# Mutating a nanobody against a putative pterin-4-alpha-carbinolamine dehydratase

The target is a putative bacterial pterin-4-alpha-carbinolamine dehydratase.

Target sequence: MLLTEDKIKSALLQLNNWKLLDNRIEKKFVFTDFLESIQFINAVATIAETMQHHPEWSNVYNKVTVTLTTHDAGGITQKDITLAEKMDEIENSI

Starting nanobody, numbered sequentially along the chain: QVQLQESGGGLVQPGGSLRLSCAASGLTAFILLMGWFRQAPGKEREFVAMINLVEDSTDYADSVKGRFTISRDNGKNTVYLQMDSLKPEDTAVYYCAASETIDSTSFRSQSDLSWGQGTQVTVSS

The two are predicted to dock like this:
Amino acid sequence: MLLTEDKIKSALLQLNNWKLLDNRIEKKFVFTDFLESIQFINAVATIAETMQHHPEWSNVYNKVTVTLTTHDAGGITQKDITLAEKMDEIENSI
Amino acid sequence: QVQLQESGGGLVQPGGSLRLSCAASGLTAFILLMGWFRQAPGKEREFVAMINLVEDSTDYADSVKGRFTISRDNGKNTVYLQMDSLKPEDTAVYYCAASETIDSTSFRSQSDLSWGQGTQVTVSS
């Protein structure tokens, strides 16, 4: 179920440095080195696969750019917010 | 490992209300389901309520529907069980549980769950 703009903005206040872009939320993660960025990717991949909800992302050296949206819904759902929360938790543990 | 800490239990009169809290700590990023079970003296531990953190969907045992409400804080790994219209048969130790899967059937059957230590709820005159 698509989230309203107000619910999305409220959720973003609880997230760390995610921004709303059209029907997506985006964050660029910056790590110390390449291996930390891969560690982040691997931990998130486990969660994403269990959720059956996968991010659009790219990795250049120590940077991982993540875009979240729910294609079947045509916008942002709770799945996107939850995965963003888990990504922030993983970032804080590295 | 995940640690679960319940709070909010106590003694209440029939018809009263209590709110239980469960805070998760440790490896919380992998938690996708959280919920509550209870065990009355001489009985098996039974499912009470569950929240799916992925979709914010909830599920309840028939015996508590309409009286109990499970909820959670956004951005936090804390869940609540609001218990209204309490009855003597609700007397039990209430346990918080967490799962790294989204399989509600496995959760209800208590497969591979992390558990809290429990909090006593007593409903008595």
């Amino acid at each position: 179920m698509l989230l309203t703009e107000d619910k999305i903005k409220s959720a973003l206040l609880q997230l760390n440095n995610w921004k709303l872009l059209d029907n997506r939320i985006e964050k660029k993660f910056v790590f110390t080195d390449f291996l930390e960025s891969i560690q982040f990717i691997n931990a998130v991949a486990t969660i994403a696969e269990t959720m059956q909800h996968h991010p659009e992302w790219s990795n250049v050296y120590n940077k991982v750019t993540v875009t979240l949206t729910t294609h079947d819904a045509g916008g942002i759902t709770q799945k996107d917010i939850t995965l963003a929360e888990k990504m922030d938790e993983i970032e804080n543990s590295i | 490992q995940v640690q679960l800490q319940e709070s909010g239990g106590g003694l209440v009169q029939p018809g009263g209300s209590l709110r239980l809290s469960c805070a998760a700590s440790g490896l919380t990023a992998f938690i996708l389901l959280m919920g509550w079970f209870r065990q009355a003296p001489g009985k098996e531990r039974e499912f009470v309520a569950m929240i799916n953190l992925v979709e914010d969907s909830t599920d309840y045992a028939d015996s508590v529907k309409g009286r109990f409400t499970i909820s959670r804080d956004n951005g936090k790994n804390t869940v609540y069980l609001q218990m209204d219209s309490l009855k003597p048969e609700d007397t039990a130790v209430y346990y918080c549980a967490a799962s790294e899967t989204i399989d509600s059937t496995s959760f209800r059957s208590q497969s591979d769950l992390s558990w809290g230590q429990g909090t006593q709820v007593t409903v008595s005159s």

All structures and binding effects described here are predicted by computation, and none has been measured.

## Design 1: E55D + I102P + Q110G

This combination underperforms the starting nanobody in silico, so the original remains the baseline. In the binder's CDR2, Glu55 rests against target Lys79, whereas the shorter Asp55 only grazes target Gln78. Withdrawing an acidic side chain from a lysine may account for the predicted loss. Binder position 102 skims target Thr50 either way, and position 110 makes no lasting contact.

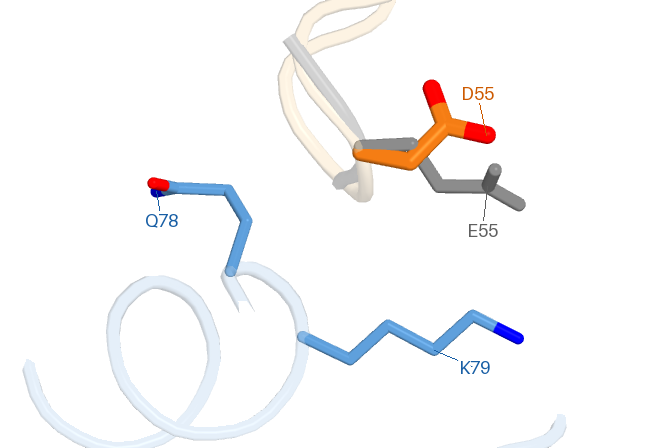
E55D beside target Gln78 and Lys79, with the old side chain in gray, the new one in orange and target residues in blue. Only one of the repeated predictions is pictured each time, with dashes for its possible hydrogen bonds; the text counts only contacts that most of the models share.

## Design 2: I31V + L32M + I102P

These mutations are predicted to improve binding and become the baseline. In CDR1, Leu32 lies against target Thr50 and Met51, and the longer, flexible Met32 also reaches target Ile47 and Lys86. Val31 keeps its predecessor's backbone hydrogen bond to that lysine, while another such bond passes from binder Thr28 to Ala29. Pro102 remains peripheral. Broader packing may help, but no single mutation can be credited.

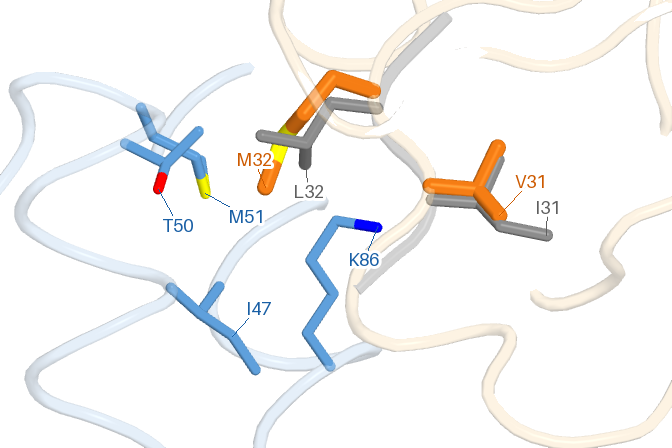
L32M and I31V with target Ile47, Thr50, Met51 and Lys86.

## Design 3: L33M + D112N

The calculation favors L33M + D112N, and both are carried forward. Neither position contacts the target steadily, before or after. Elsewhere, binder Val54 forms a backbone-to-backbone hydrogen bond with target Lys79, so any benefit is presumably indirect, perhaps through loop positioning.

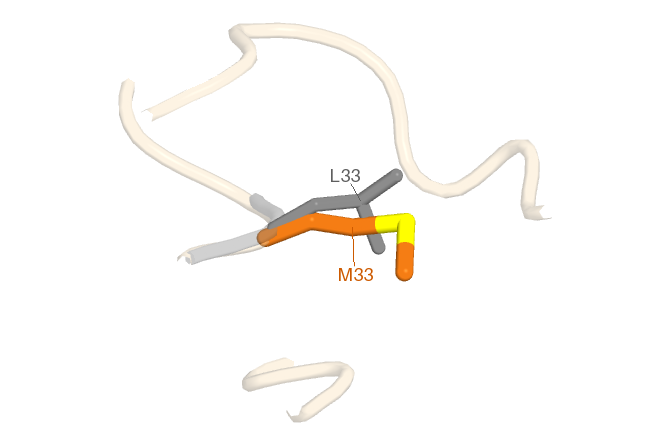
L33M, with no target residue near enough to draw.

## Design 4: F30L + D56Y + P102V

The result is a predicted loss, and the baseline stands. The ring of binder Phe30 spans target Thr46 and Ile47, but the smaller Leu30 reaches only Ile47, suggesting poorer coverage of this helix. Tyr56 still meets target Gln78, and Val102 stays marginal. Backbone hydrogen bonds from binder Val54 and Gly75 to target Lys79 and Glu85, respectively, also disappear.

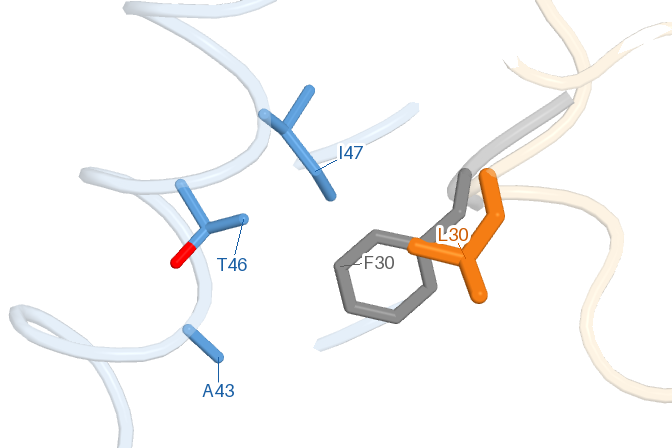
F30L with target Ala43, Thr46 and Ile47.

## Design 5: D56L + S106R + S109A

This set outperforms the baseline in silico and replaces it. Binder Leu56 sits against target Gln78 as aspartate does, possibly at a lower cost because no charge has to shed water. Positions 106 and 109 have no steady target partner. Binder Val54 trades its backbone hydrogen bond with target Lys79 for one with Thr82, and binder Gly75 loses its bond to target Glu85, so the contacts offer no clear explanation.

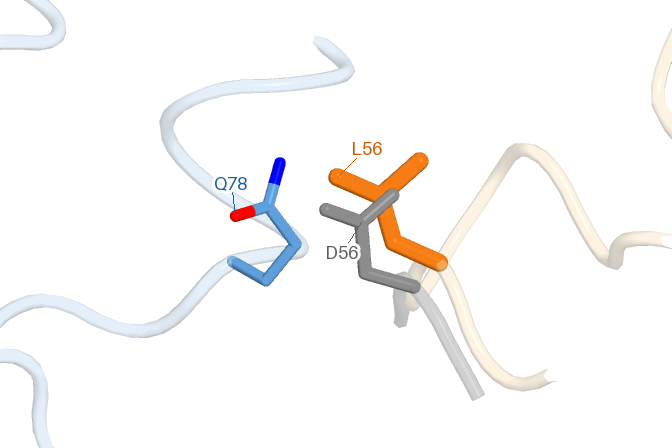
D56L next to target Gln78.

## Design 6: F30Y + L56W + P102S

Together these are predicted to be strongly damaging, and they are dropped. The contacts do not show why: Tyr30 still covers target Thr46 and Ile47, Trp56 meets target Gln78, and Ser102 brushes target Thr50. A hydroxyl on a largely nonpolar patch, a bulky indole or a looser CDR3 could each contribute.

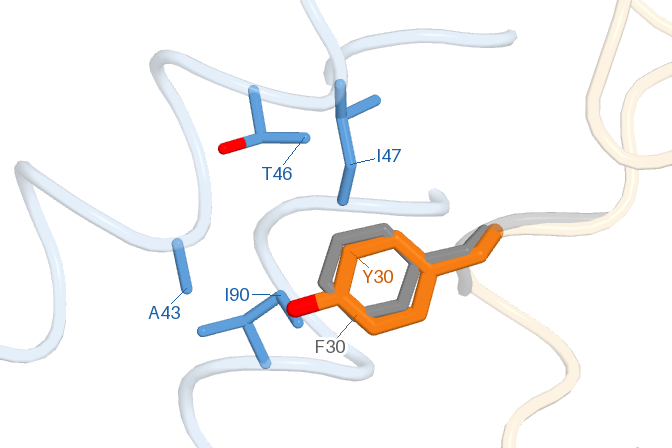
F30Y among target Ala43, Thr46, Ile47 and Ile90.

## Design 7: T28N + F30Y

T28N + F30Y is disfavored by the calculation. The hydrogen bond from binder Thr28 to target Glu89 becomes a backbone bond with Asn28, and Tyr30 keeps the same partners as phenylalanine. Binder Leu27 and Ala29 gain packing against target Glu89 and Lys86, respectively, without rescuing the design. This second setback with Tyr30 casts suspicion on its hydroxyl, although neither design isolates it.

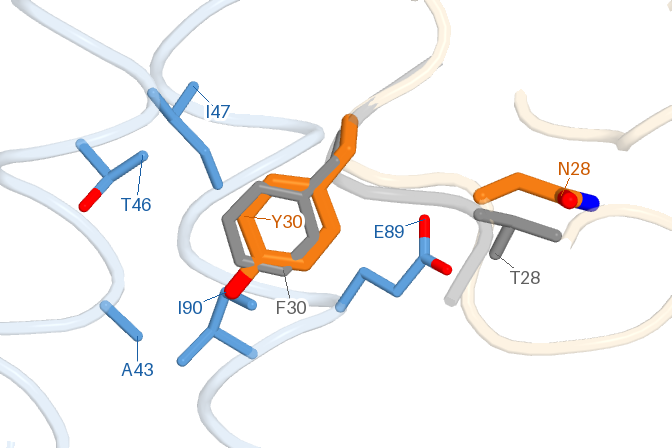
F30Y and T28N with target Ala43, Thr46, Ile47, Glu89 and Ile90.

## Design 8: F30M + L53I + L56I + P102A

A large predicted loss follows these mutations. Like leucine, Met30 touches target Ile47 but gives up Thr46, which again suggests that a flat ring fits better. Ile53 and Ile56 retain the contacts with target Thr82 and Gln78, though branching close to the backbone could strain CDR2. Ala102 loses even the faint contact with target Thr50.

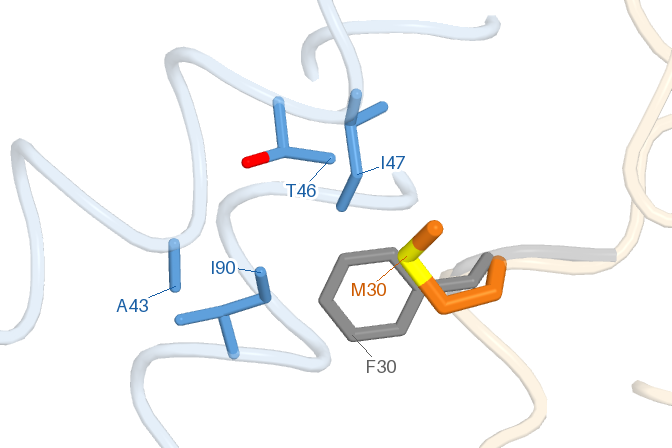
F30M facing target Ala43, Thr46, Ile47 and Ile90.

## Design 9: M32L + S57I + E100R + R106D

This combination is predicted to be advantageous and becomes the baseline. The restored Leu32 touches only target Thr50 and Met51, but binder Phe30 now reaches target Ile90 and binder Thr101 settles against target Thr50. A backbone hydrogen bond to target Lys86 returns from binder Ala29 to Thr28.

Arg100 only skims target Thr50, and positions 57 and 106 make no steady contact. Better seating of the surrounding loops may outweigh the shorter reach of leucine, though the four effects cannot be separated.

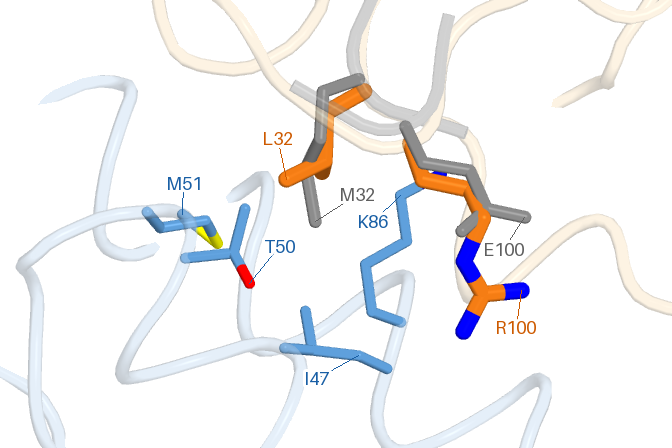
M32L and E100R with target Ile47, Thr50, Met51 and Lys86.

## Design 10: L32Y + E55Y + L56M

The calculation strongly disfavors this design. It yields no reliable binding geometry, so the new contacts are unknown. In the baseline, Leu32 meets target Thr50 and Met51, while Glu55 and Leu56 meet target Lys79 and Gln78. Tyr32 may crowd the first patch, and Tyr55 removes a charge that complements the lysine.

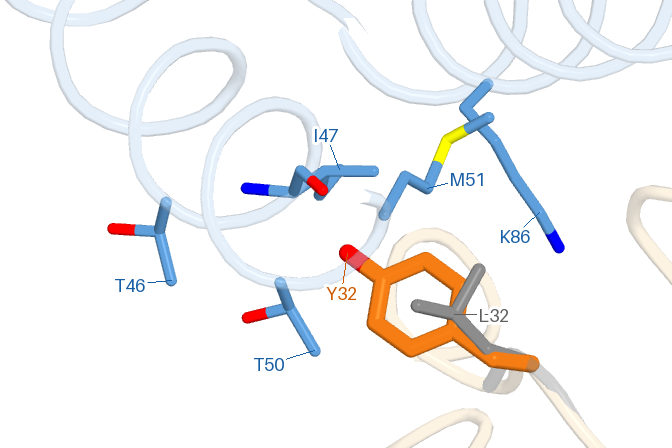
L32Y laid onto the baseline pose, with target Thr46, Ile47, Thr50, Met51 and Lys86.

## Design 11: L32P + L53I + T101D

These mutations are predicted to impair binding severely, and the nanobody cannot be placed with confidence. Proline restricts the CDR1 backbone and removes the leucine that covers target Thr50 and Met51. Asp101 adds charge where threonine rests on target Thr50, and Ile53 alters a residue whose backbone bonds to target Thr82. Any of these could be responsible.

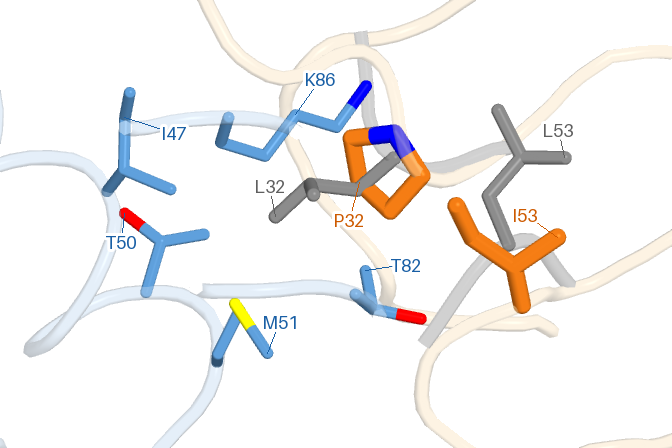
L32P and L53I overlaid on the baseline pose, with target Ile47, Thr50, Met51, Thr82 and Lys86.

## Design 12: T28I + L32W + E55L

This design underperforms by a wide margin in silico, leaving no trustworthy model of the complex. Judging from the baseline, Ile28 lacks the hydroxyl that threonine can offer target Glu89, and Leu55 removes the negative charge beside target Lys79. Trp32 may also be too large for the space at target Thr50 and Met51.

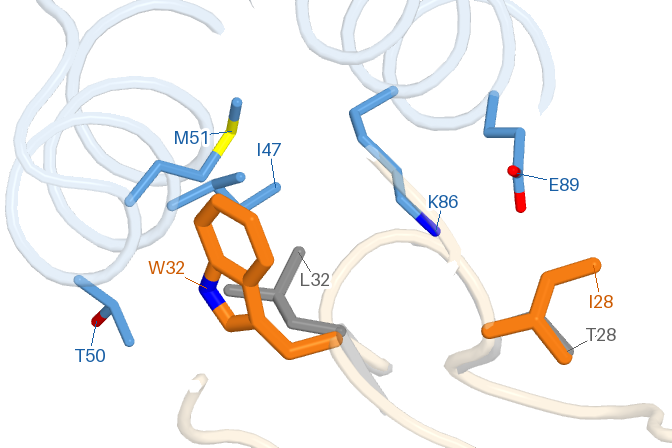
L32W and T28I placed on the baseline pose, with target Ile47, Thr50, Met51, Lys86 and Glu89.

## Design 13: V31I + L32F + L56G

Here too the predicted loss is large. Phe32 extends to target Ile47 and Lys86 as well as Thr50 and Met51, but binder Thr101 loses its packing on target Thr50. Ile31 keeps its backbone bond to target Lys86, and another shifts from binder Thr28 to Ala29. Gly56, having no side chain, scarcely meets target Gln78. The extra partners of the ring apparently do not offset what is lost elsewhere.

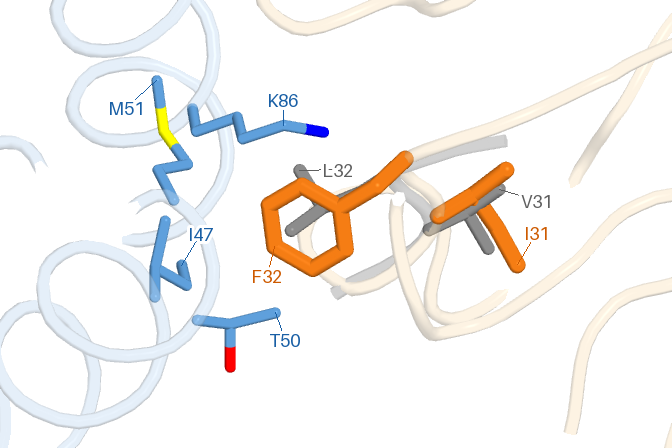
L32F and V31I against target Ile47, Thr50, Met51 and Lys86.

## Design 14: F30K + L32I + L56A

The trio is predicted to be highly damaging, and its bound arrangement is uncertain. Lys30 puts a charge where phenylalanine covers target Thr46, Ile47 and Ile90, probably a poor match for that mostly nonpolar surface. Ile32 reshapes the side chain facing target Thr50 and Met51, while Ala56 offers target Gln78 less to lean on.

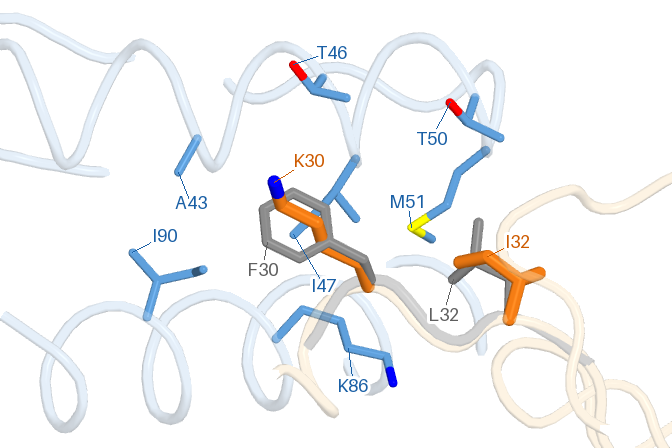
F30K and L32I laid onto the baseline pose, near target Thr46, Ile47, Thr50, Met51 and Ile90.

## Design 15: F30I + L32T + L53E + V54D

This set is heavily disfavored by the calculation, with no dependable complex to inspect. It removes the Phe30 ring and makes three nonpolar binder positions polar or charged. In the baseline, Leu53 and Val54 make backbone bonds to target Thr82, and Leu32 and Val54 touch target Met51. Burying acids in this region would probably be costly.

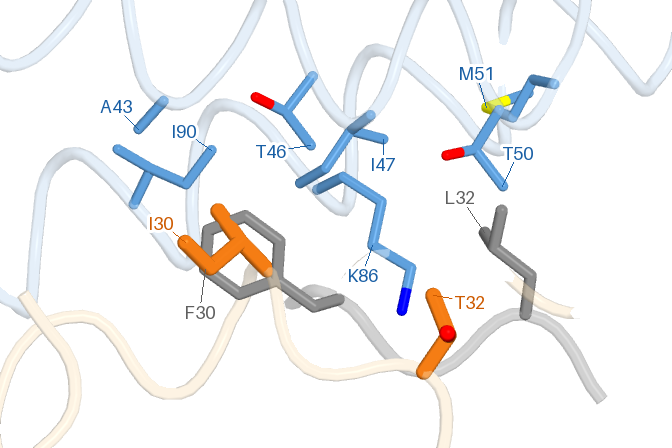
F30I and L32T near target Thr46, Ile47, Thr50, Met51 and Ile90.

## Design 16: A29D + F30I + L56F

Binding is predicted to be greatly impaired, and no convincing placement emerges. The baseline's Ala29 nestles against target Glu89 and Ile90, so aspartate would face both a like charge and a hydrophobic neighbor. Losing the Phe30 ring and adding bulk beside target Gln78 may compound the problem.

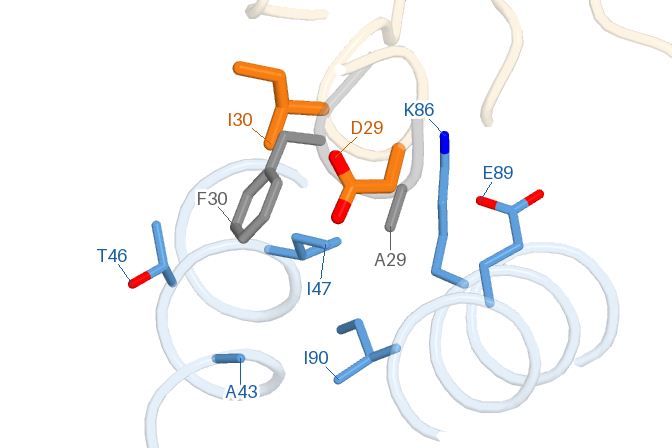
A29D and F30I near target Thr46, Ile47, Lys86, Glu89 and Ile90.

## Design 17: A29V + F30W + L53N

In silico, these mutations fall far below the baseline. Val29 adds packing against target Ile47 and Lys86, plus a backbone bond to that lysine. Trp30 retains target Thr46 and Ile47 but loses Ile90, and Asn53 preserves the backbone bond to target Thr82. The contacts explain little of so large a drop, though two enlarged neighbors may keep CDR1 from seating well.

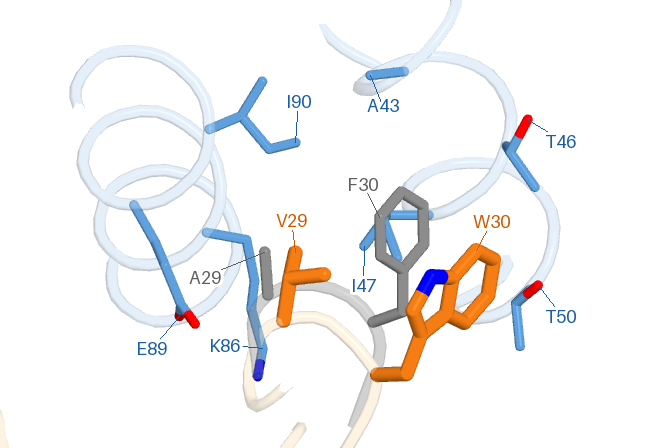
A29V and F30W beside target Thr46, Ile47, Lys86, Glu89 and Ile90.

## Design 18: T28W + V54Y + E55W

The three aromatic substitutions bring a steep predicted loss, and the model cannot position the binder reliably. They remove the Thr28 hydroxyl near target Glu89, the compact Val54 against target Met51 and the Glu55 charge beside target Lys79. Crowding and lost polar interactions are both plausible causes.

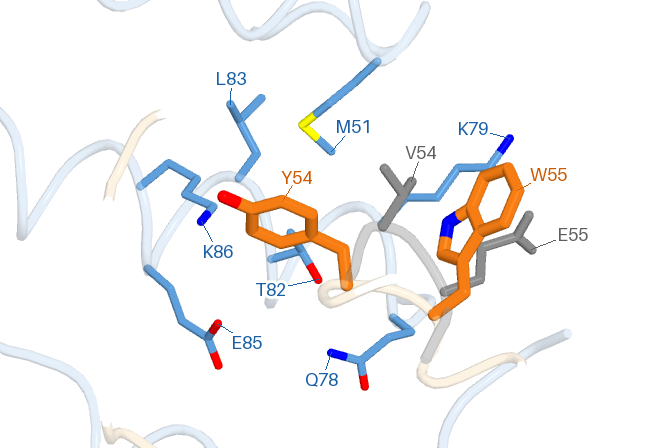
V54Y and E55W overlaid on the baseline pose, near target Met51, Gln78, Lys79 and Thr82.

## Design 19: T28S + L32A + R100K

This design is strongly disfavored by the calculation, and its binding geometry is unresolved. Ser28 retains a hydroxyl, and Lys100 retains a positive charge at the fringe of the interface. The likeliest cause is therefore Ala32, which removes most of the side chain covering target Thr50 and Met51, although it is not tested alone.

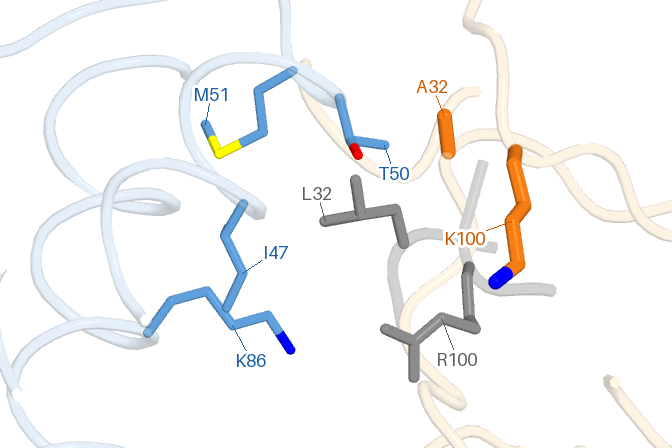
L32A and R100K with target Ile47, Thr50, Met51 and Lys86.

## The resulting nanobody

Design 9 is the best overall and far outperforms the starting nanobody in silico. It carries I31V + L33M + D56L + S57I + E100R + I102P + S106D + S109A + D112N, with position 32 back at leucine.

Final sequence: QVQLQESGGGLVQPGGSLRLSCAASGLTAFVLMMGWFRQAPGKEREFVAMINLVELITDYADSVKGRFTISRDNGKNTVYLQMDSLKPEDTAVYYCAASRTPDSTDFRAQSNLSWGQGTQVTVSS

Its interface is modelled with confidence. Most of the retained mutations make little or no target contact, so much of the predicted gain may be indirect.

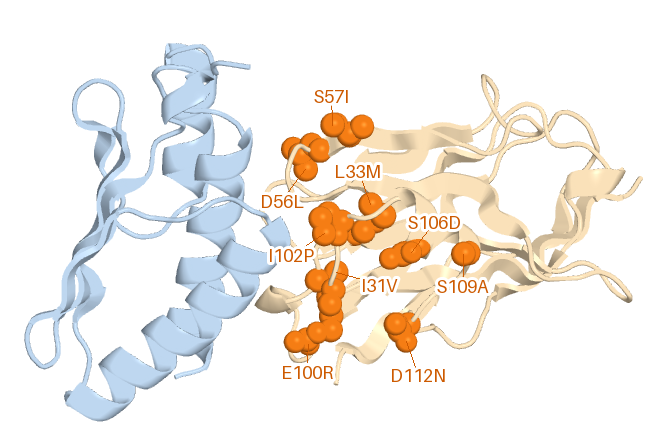
The final complex, with the target in pale blue, the binder in pale orange and side chains that differ from the start as orange spheres.

## What this target wants from a binder

The predictions favor a closely fitted, mostly hydrophobic CDR1 against the target's helices. That means a small Ala29 at target Glu89 and Ile90, Phe30 across target Thr46, Ile47 and Ile90, and leucine or methionine at position 32 over target Thr50 and Met51. Binder Thr28 supplies a hydrogen bond to target Glu89 and, like Val31, a backbone bond to target Lys86.

In CDR2, the favored pattern is nonpolar Leu53 and compact Val54 with backbone bonds to target Thr82, a long acidic Glu55 at target Lys79, and Leu56 at target Gln78. From the framework, Arg72 forms a salt bridge with target Glu85 and Asn77 a hydrogen bond with target Glu89. CDR3 adds Thr101 against target Thr50.

The predictions argue against replacing binder Phe30, enlarging Ala29, putting aromatic, very small or beta-branched residues or proline at position 32, and bringing charge onto the nonpolar patches. Because every design combines mutations, these preferences are inferred from patterns across designs.